# Fitting a nanobody to a zinc ribbon protein

How can a binder cover exposed hydrophobic side chains while satisfying the charged and polar groups among them? That was the problem posed by a putative zinc ribbon domain-containing protein from Bacteroidota. Its site combined helices and loops, mixing methionine, isoleucine and aromatic rings with acidic and basic groups that are costly to bury without a partner.

Target sequence: MEKFCQSCSMPLDSNEIRGTEKDGSKSNEYCIYCYKDGAFTSPNMSMKQMETIVKMQMEKRHIPANIITMAVEALPNLKRWKKNAL

Starting nanobody (VHH): DVQLVESGGGLVQAGGSLRLSCAASGFTVSNYNMYWGRQAPGKGREWVSGIIRIGSSTAYASSVKGRFTISRDNAKNTLYLQMNNLKPEDTALYYCARIDIGAGDVGLDYWGQGTQVTVSS

Predicted complex (target, then binder):
Amino acid sequence: MEKFCQSCSMPLDSNEIRGTEKDGSKSNEYCIYCYKDGAFTSPNMSMKQMETIVKMQMEKRHIPANIITMAVEALPNLKRWKKNAL
Amino acid sequence: DVQLVESGGGLVQAGGSLRLSCAASGFTVSNYNMYWGRQAPGKGREWVSGIIRIGSSTAYASSVKGRFTISRDNAKNTLYLQMNNLKPEDTALYYCARIDIGAGDVGLDYWGQGTQVTVSS
Repeated sequence: MEKFCQSCSMPLDSNEIRGTEKDGSKSNEYCIYCYKDGAFTSPNMSMKQMETIVKMQMEKRHIPANIITMAVEALPNLKRWKKNAL
Repeated sequence: DVQLVESGGGLVQAGGSLRLSCAASGFTVSNYNMYWGRQAPGKGREWVSGIIRIGSSTAYASSVKGRFTISRDNAKNTLYLQMNNLKPEDTALYYCARIDIGAGDVGLDYWGQGTQVTVSS
């Protein structure tokens, strides 16, 4: 089971945060914001659009721009976005 | 339960060095994005440095770059801030934080109580 959402990096600390498979069971890899009923909630979203969402959430918490830039550079390493290397 | 406890602050002369520690419990430090911040008297909070869980990338505020170094020790579950060439303007309450990120609006901030650093001229 992954410790973080492999789409957006959200911690998977509780069952309420985990996304769902088609049979209603909890996802081992994705959070409820990214994954429902066995599919991504926004299947056509680009990694760049996900970066924008994560940046917006960090800006709400007044995190400095240099730290935000560093954090979003890690998103390409998540499983959802690495699939394009196949 | 997530807890962060800072230590290592004190009084030091300008040009001196200090090493701050942030002991974490309830989670593994290397698995999370970790940060140091500071707050000088009468001023707002300022982010000083961060270290990202993936790739161990680090970032620094321009005012401390080249003088401060963030690091972590997985065996001790501890975050560090090495502060060299200290200046009176570095005087502040220093705190560590775990700031979780993601697409949702559940952003969880965990903060320590802080450790005081006072740099005399």

All structures here were predicted, and the binding outcomes were computed from their interfaces rather than measured. Numbering is sequential along each chain and follows no antibody convention. Each mutant was built on, and compared with, the best design up to that point, called the working design.

## 1. G55R+L108P

G55R+L108P increased predicted affinity. In the binder's CDR2 loop, Gly55 had lacked a stable partner, whereas Arg55 hydrogen-bonded to target Asn77. In CDR3, Pro108 gave up the leucine's faint contact with target Arg61. Either the new bond or a stiffer loop may have helped, and both mutations entered the working design.

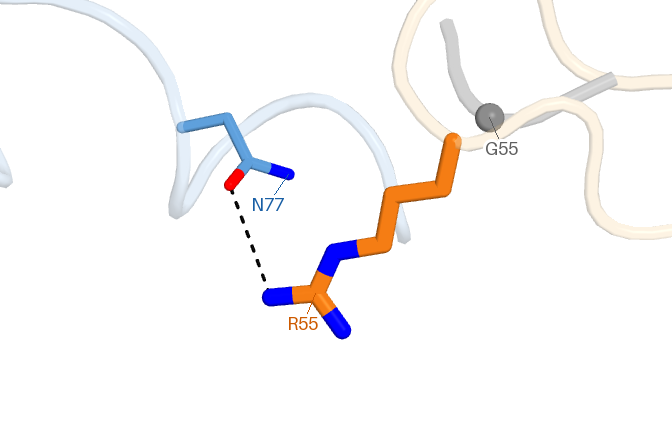
G55R beside target Asn77, with the old side chain gray, the new one orange and the target residue blue. Each close-up shows one of several predicted models, with close polar atoms joined by dashes; the text goes by what most predictions agree on, which may be fewer bonds.

## 2. I52L

I52L left predicted binding essentially unchanged. Both isomers rested against target Met70 from CDR2, suggesting that moving a branch on this hydrophobic side chain mattered little. The working design kept isoleucine.

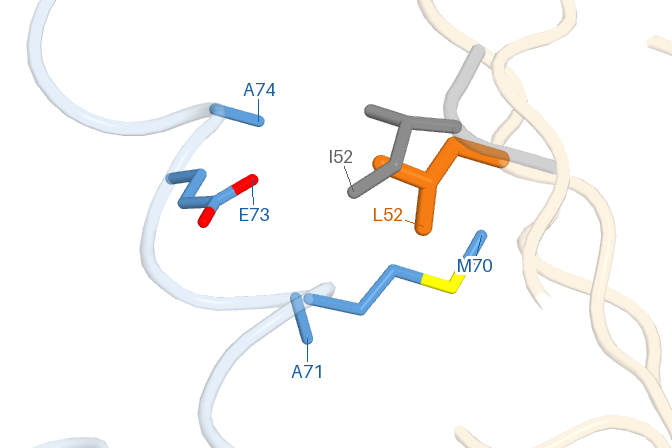
I52L with target Met70, Ala71, Glu73 and Ala74.

## 3. R53W+G102P

With R53W+G102P, predicted affinity decreased sharply, and the complex could not be modelled reliably. Arg53 in CDR2 had lain against target Phe4 and hydrogen-bonded to target Ser9, while Gly102 in CDR3 had skimmed the target's Cys8 to Met10 stretch. Tryptophan may have broken the polar contact, or proline may have distorted CDR3. Neither was kept.

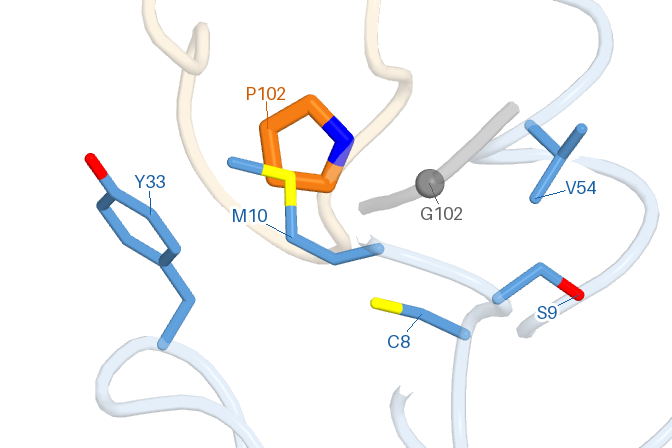
G102P with target Cys8, Ser9, Met10, Tyr33 and Val54.

## 4. G104D

G104D greatly reduced predicted binding and was discarded. Gly104 in CDR3 had brushed target Met10, Tyr33 and Gln57. The mutant had no dependable placement, so one can only infer that a carboxylate was hard to accommodate among these uncharged neighbors.

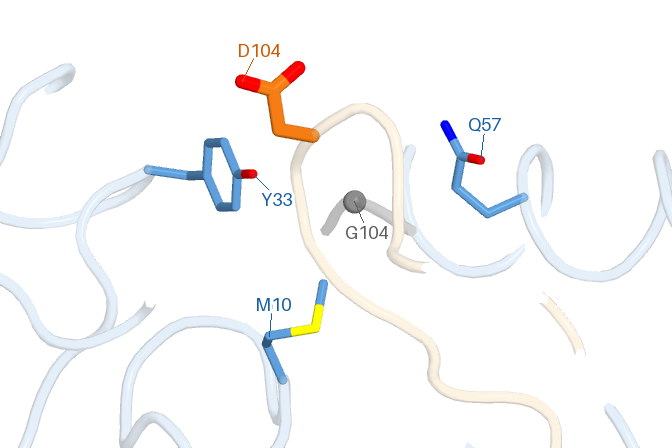
G104D with target Met10, Tyr33 and Gln57.

## 5. G50Y+D105L

G50Y+D105L caused a large decrease in predicted affinity and left the binding geometry uncertain. Gly50 in CDR2 had grazed target Met70, and Asp105 in CDR3 had lightly met target Met10, Tyr33 and Gln57. Crowding by tyrosine and loss of the aspartate's polarity were both plausible causes. The pair was dropped.

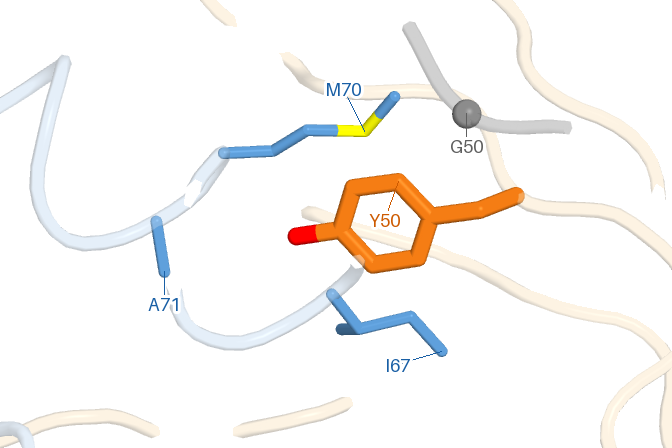
G50Y with target Ile67, Met70 and Ala71.

## 6. I52S

I52S improved predicted binding and joined the working design. Serine preserved the contact with target Met70 and added a hydrogen bond to target Glu73, so a small hydroxyl group seemed to suit this partly polar helix face.

Elsewhere, binder Asn33 gained a hydrogen bond to the backbone of target Ala71. Framework Trp47 shifted from target Asn66 and Ile67 toward Arg61 and Ile63, while binder Asp100 lost its backbone bond to that arginine.

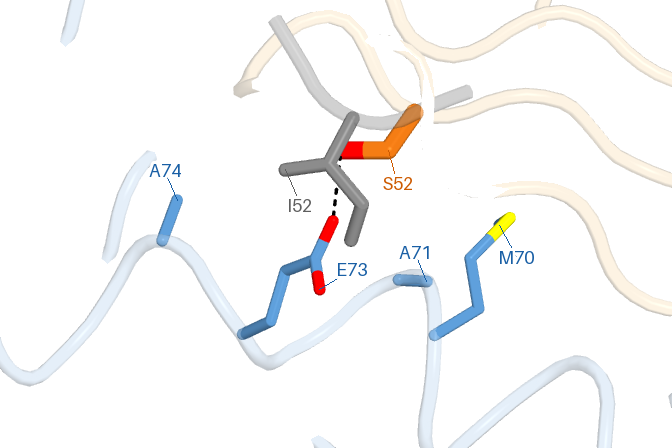
I52S with target Met70, Ala71, Glu73 and Ala74.

## 7. G102I+G104I

For G102I+G104I, predicted binding was severely reduced. The CDR3 isoleucines pressed against target Met10 and Tyr33, which the glycines had only skimmed. However, binder Asp105 lost its backbone hydrogen bond to target Tyr33, and binder Arg55 lost a salt bridge to target Glu73. The added bulk probably displaced the binder, and the glycines stayed.

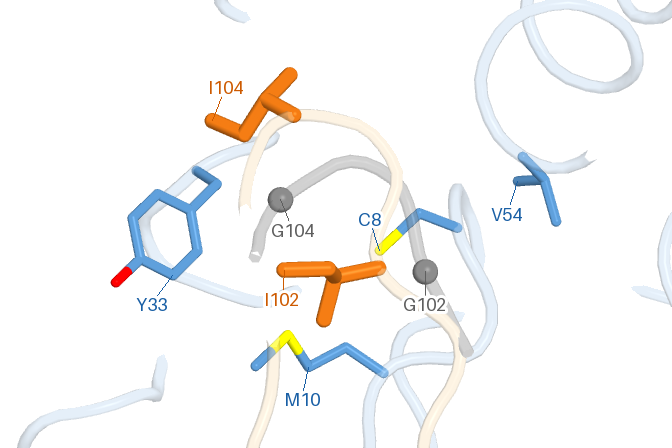
G102I+G104I with target Cys8, Met10, Tyr33 and Val54.

## 8. G104P

G104P decreased predicted affinity and was set aside. Proline made firmer contact with target Tyr33 than glycine had, but the same Arg55 and Asp105 interactions disappeared from the binder, and its Ala103 left target Cys8. The ring may have restricted a backbone shape that CDR3 needed.

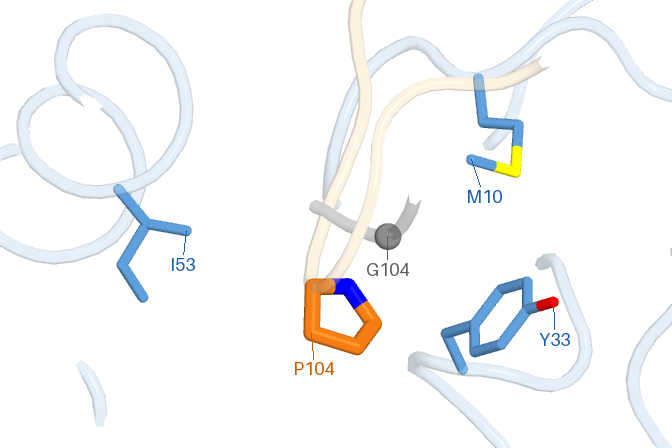
G104P with target Met10, Tyr33 and Ile53.

## 9. N31Y+Y32N

The CDR1 swap N31Y+Y32N reduced predicted binding substantially. Binder Tyr31 gained packing against target Lys3 and Phe4. Yet binder Tyr32 had covered target Phe4 and Pro11 and hydrogen-bonded to Asp13, whereas Asn32 merely grazed Phe4. Moving the ring apparently failed to replace its original role, and the swap was rejected.

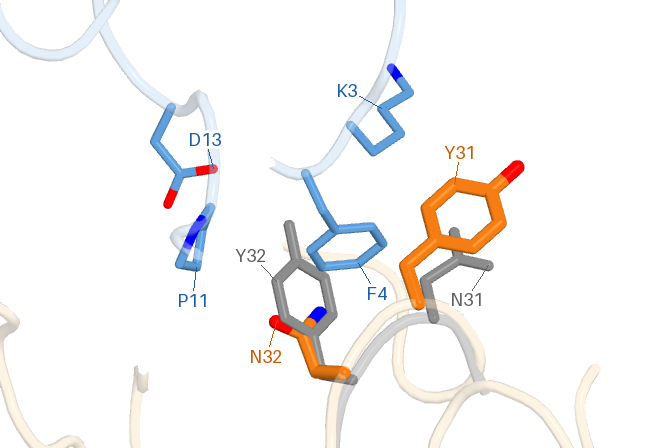
N31Y+Y32N with target Lys3, Phe4, Pro11 and Asp13.

## 10. G50R+I99E

After G50R+I99E, predicted affinity decreased steeply, and no trustworthy complex emerged. Binder Gly50 had sat near target Ile67 and Met70, while Ile99 in CDR3 had leaned on target Ile63. Both mutations put charge beside hydrophobic surface, where shedding water was probably costly. Neither went forward.

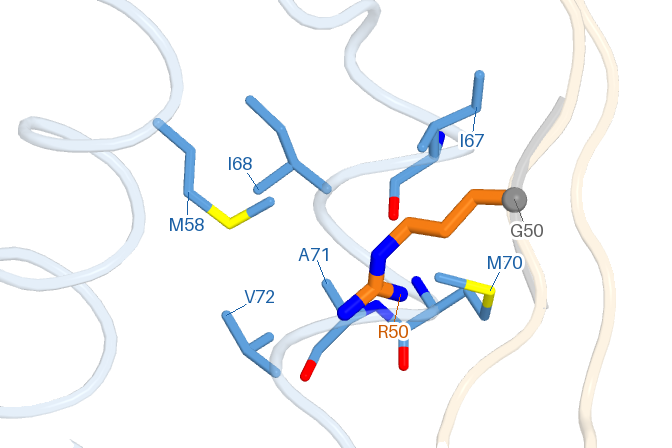
G50R laid onto the earlier design's pose, with target residues including Met58, Ile67, Met70 and Ala71.

## 11. G104S

With G104S, predicted binding was about the same, so glycine remained. Serine settled against target Tyr33, and neighboring CDR3 residues gained packing with target Gln57 and Tyr33. Binder Asp105 again lost its backbone bond, suggesting that this loss alone did not explain the earlier decreases.

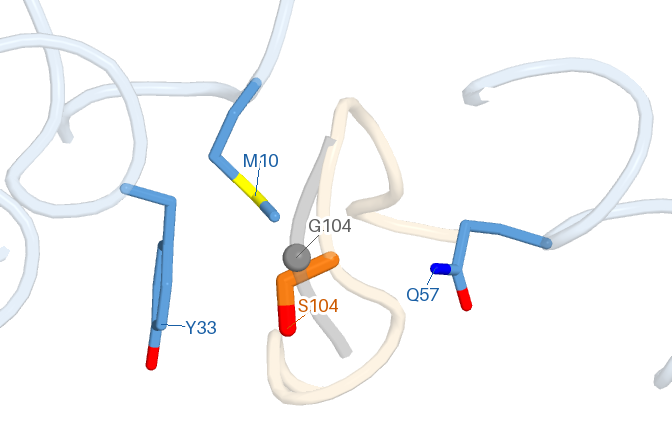
G104S with target Met10, Tyr33 and Gln57.

## 12. N31S+A59L

N31S+A59L brought an increase in predicted affinity, and both mutations were carried forward. Binder Ser31, like the asparagine, only brushed target Lys3 and Phe4. In CDR2, Leu59 reached target Asn66 in place of the alanine's partners, Ile67 and Met70.

Binder Trp47 returned to target Asn66 and Ile67, and binder Asn33 exchanged its hydrogen bond to target Ala71 for packing. A closer fit along the helix was plausible, but neither mutation was tested alone.

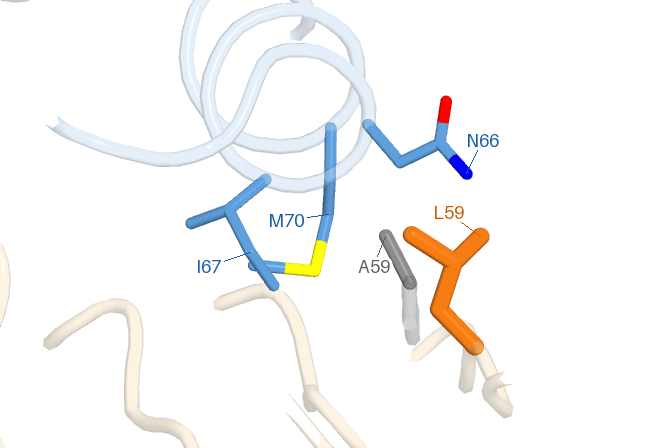
A59L with target Asn66, Ile67 and Met70.

## 13. S52T+L59Q

S52T+L59Q reduced predicted binding and was not adopted. Binder Gln59 left target Asn66 for Met70 and a hydrogen bond to Glu73. Meanwhile, Thr52 lost the serine's contact with target Met70, and binder Ile54 separated from target Ala74. The new bond seemingly did not offset the disturbed CDR2 packing.

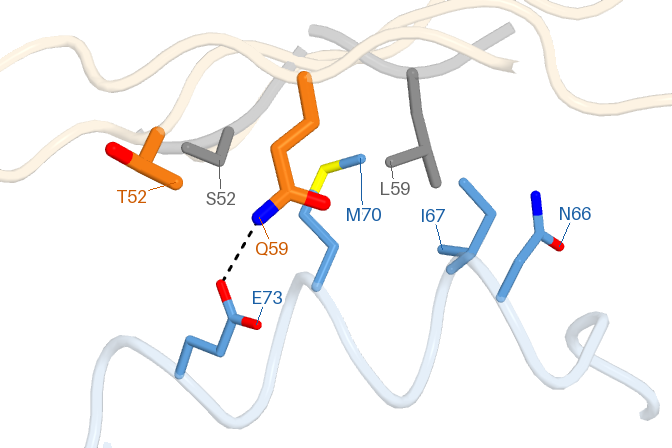
S52T+L59Q with target Asn66, Ile67, Met70 and Glu73.

## 14. M34I+I99F

With M34I+I99F, predicted affinity decreased. Binder Phe99 spread across target Ile63, Ile67 and Ala71, where isoleucine had engaged Ile67, and Ile34 in CDR1 lost the methionine's marginal contact with target Met70. These mostly richer contacts did not explain the result. The working design stood.

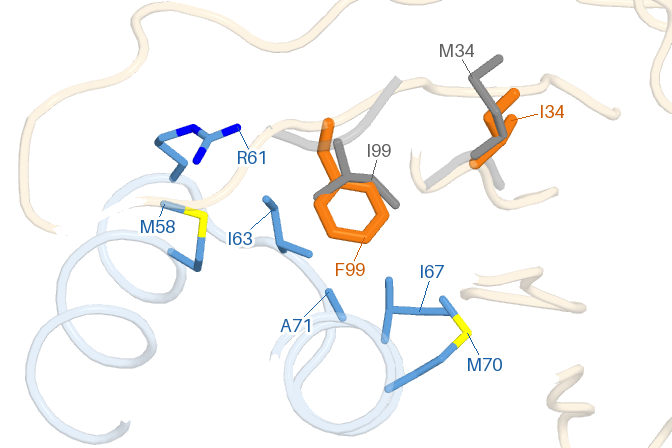
M34I+I99F with target residues including Ile63, Ile67, Met70 and Ala71.

## 15. G104Y

G104Y led to reduced predicted binding and was discarded. The new ring lay against target Tyr33, which glycine had scarcely reached. Since serine was tolerated while aspartate, proline and tyrosine were not, this CDR3 position appeared to prefer a small, neutral, flexible residue.

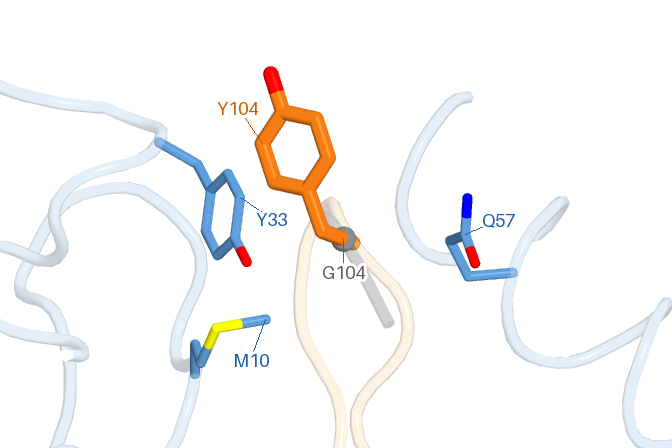
G104Y with target Met10, Tyr33 and Gln57.

## 16. G102N+V106L

G102N+V106L decreased predicted affinity drastically and was rejected. Binder Asn102 pressed more closely on target Met10, while Leu106 largely lost the valine's packing against target Met10 and Arg61. Every mutant replacing binder Gly102 had fared very poorly, hinting at limited room, although each carried another mutation.

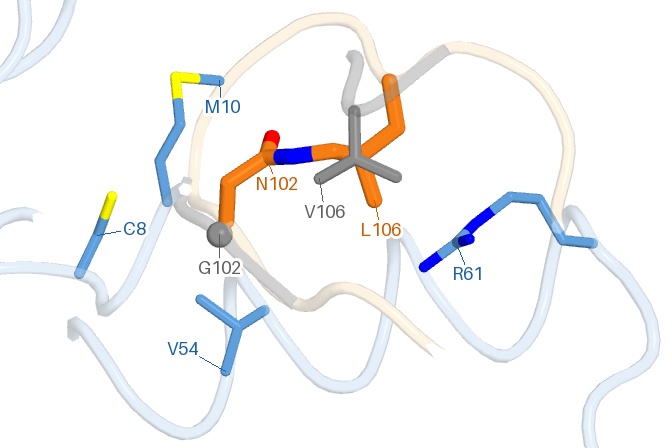
G102N+V106L with target Cys8, Met10, Val54 and Arg61.

## 17. Y32F+D100Q

For Y32F+D100Q, predicted binding was reduced. Binder Phe32 still met target Phe4, and Gln100 in CDR3 preserved the contacts with target Pro11 and Arg61. However, the hydrogen bond between the backbones of binder Ile101 and target Met10 vanished, perhaps through a subtle loop shift. Both mutations were dropped.

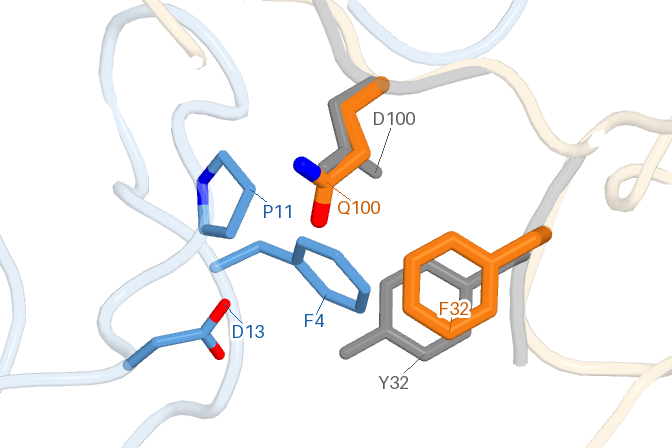
Y32F+D100Q with target Phe4, Pro11 and Asp13.

## 18. S31Q+S52M

S31Q+S52M decreased predicted affinity and was not kept. Binder Gln31 gained packing and a hydrogen bond with target Lys3, and Met52 maintained contact with target Met70, but binder Asn33 lost its packing against target Ala71. The longer methionine may have crowded the helix, though its effect was not isolated.

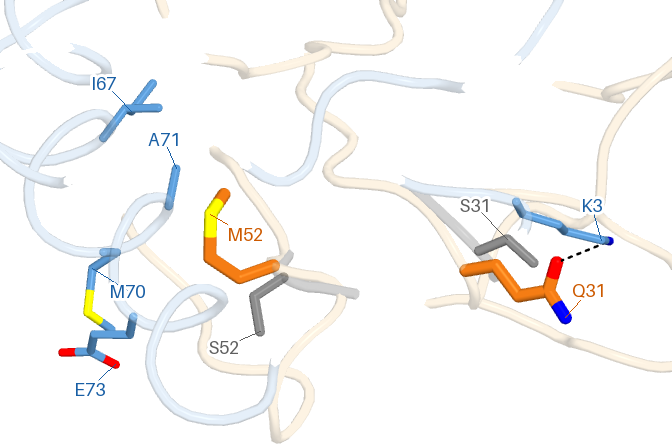
S31Q+S52M with target Lys3, Ile67, Met70, Ala71 and Glu73.

## The resulting design and the target's preferences

The best design carried N31S+I52S+G55R+A59L+L108P. Its predicted binding was greatly improved over the start, and its interface was modelled with confidence.

Final sequence: DVQLVESGGGLVQAGGSLRLSCAASGFTVSSYNMYWGRQAPGKGREWVSGISRIRSSTLYASSVKGRFTISRDNAKNTLYLQMNNLKPEDTALYYCARIDIGAGDVGPDYWGQGTQVTVSS

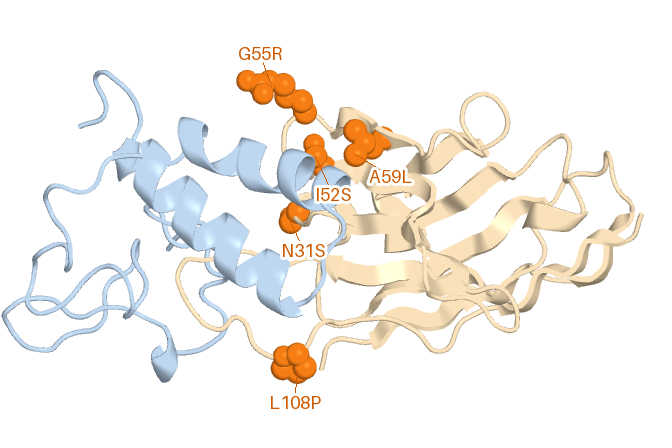
The whole final complex, with the target pale blue, the binder pale orange and side chains that differ from the start as orange spheres.

The predictions favored a hydrophobic CDR3 flanked by complementary charges. Binder Ile101 lay against target Ser9, Val54, Met58 and Ala71 and bonded to the backbone of Met10, supported by binder Ile99, Ala103 and Val106. On either side, binder Arg98 and Asp109 formed salt bridges with target Asp13 and Arg61, respectively.

Beyond CDR3, the models favored binder Tyr32 and Arg53 against target Phe4, and aromatic or aliphatic side chains at binder positions 35, 47 and 59 around target Asn66 and Ile67. Small, polar Ser52 beside target Met70 was the only gain traced to a single mutation. Binder Arg55 was retained but was not among the final interface contacts.

The predictions argued for keeping glycine at binder position 104, with serine tolerated, and, on evidence from paired mutations only, at 50 and 102. Pairs that moved the binder's ring from position 32 or put charge at 99 were also disfavored. Above all, the models discouraged gaining a local contact at the expense of the surrounding fit.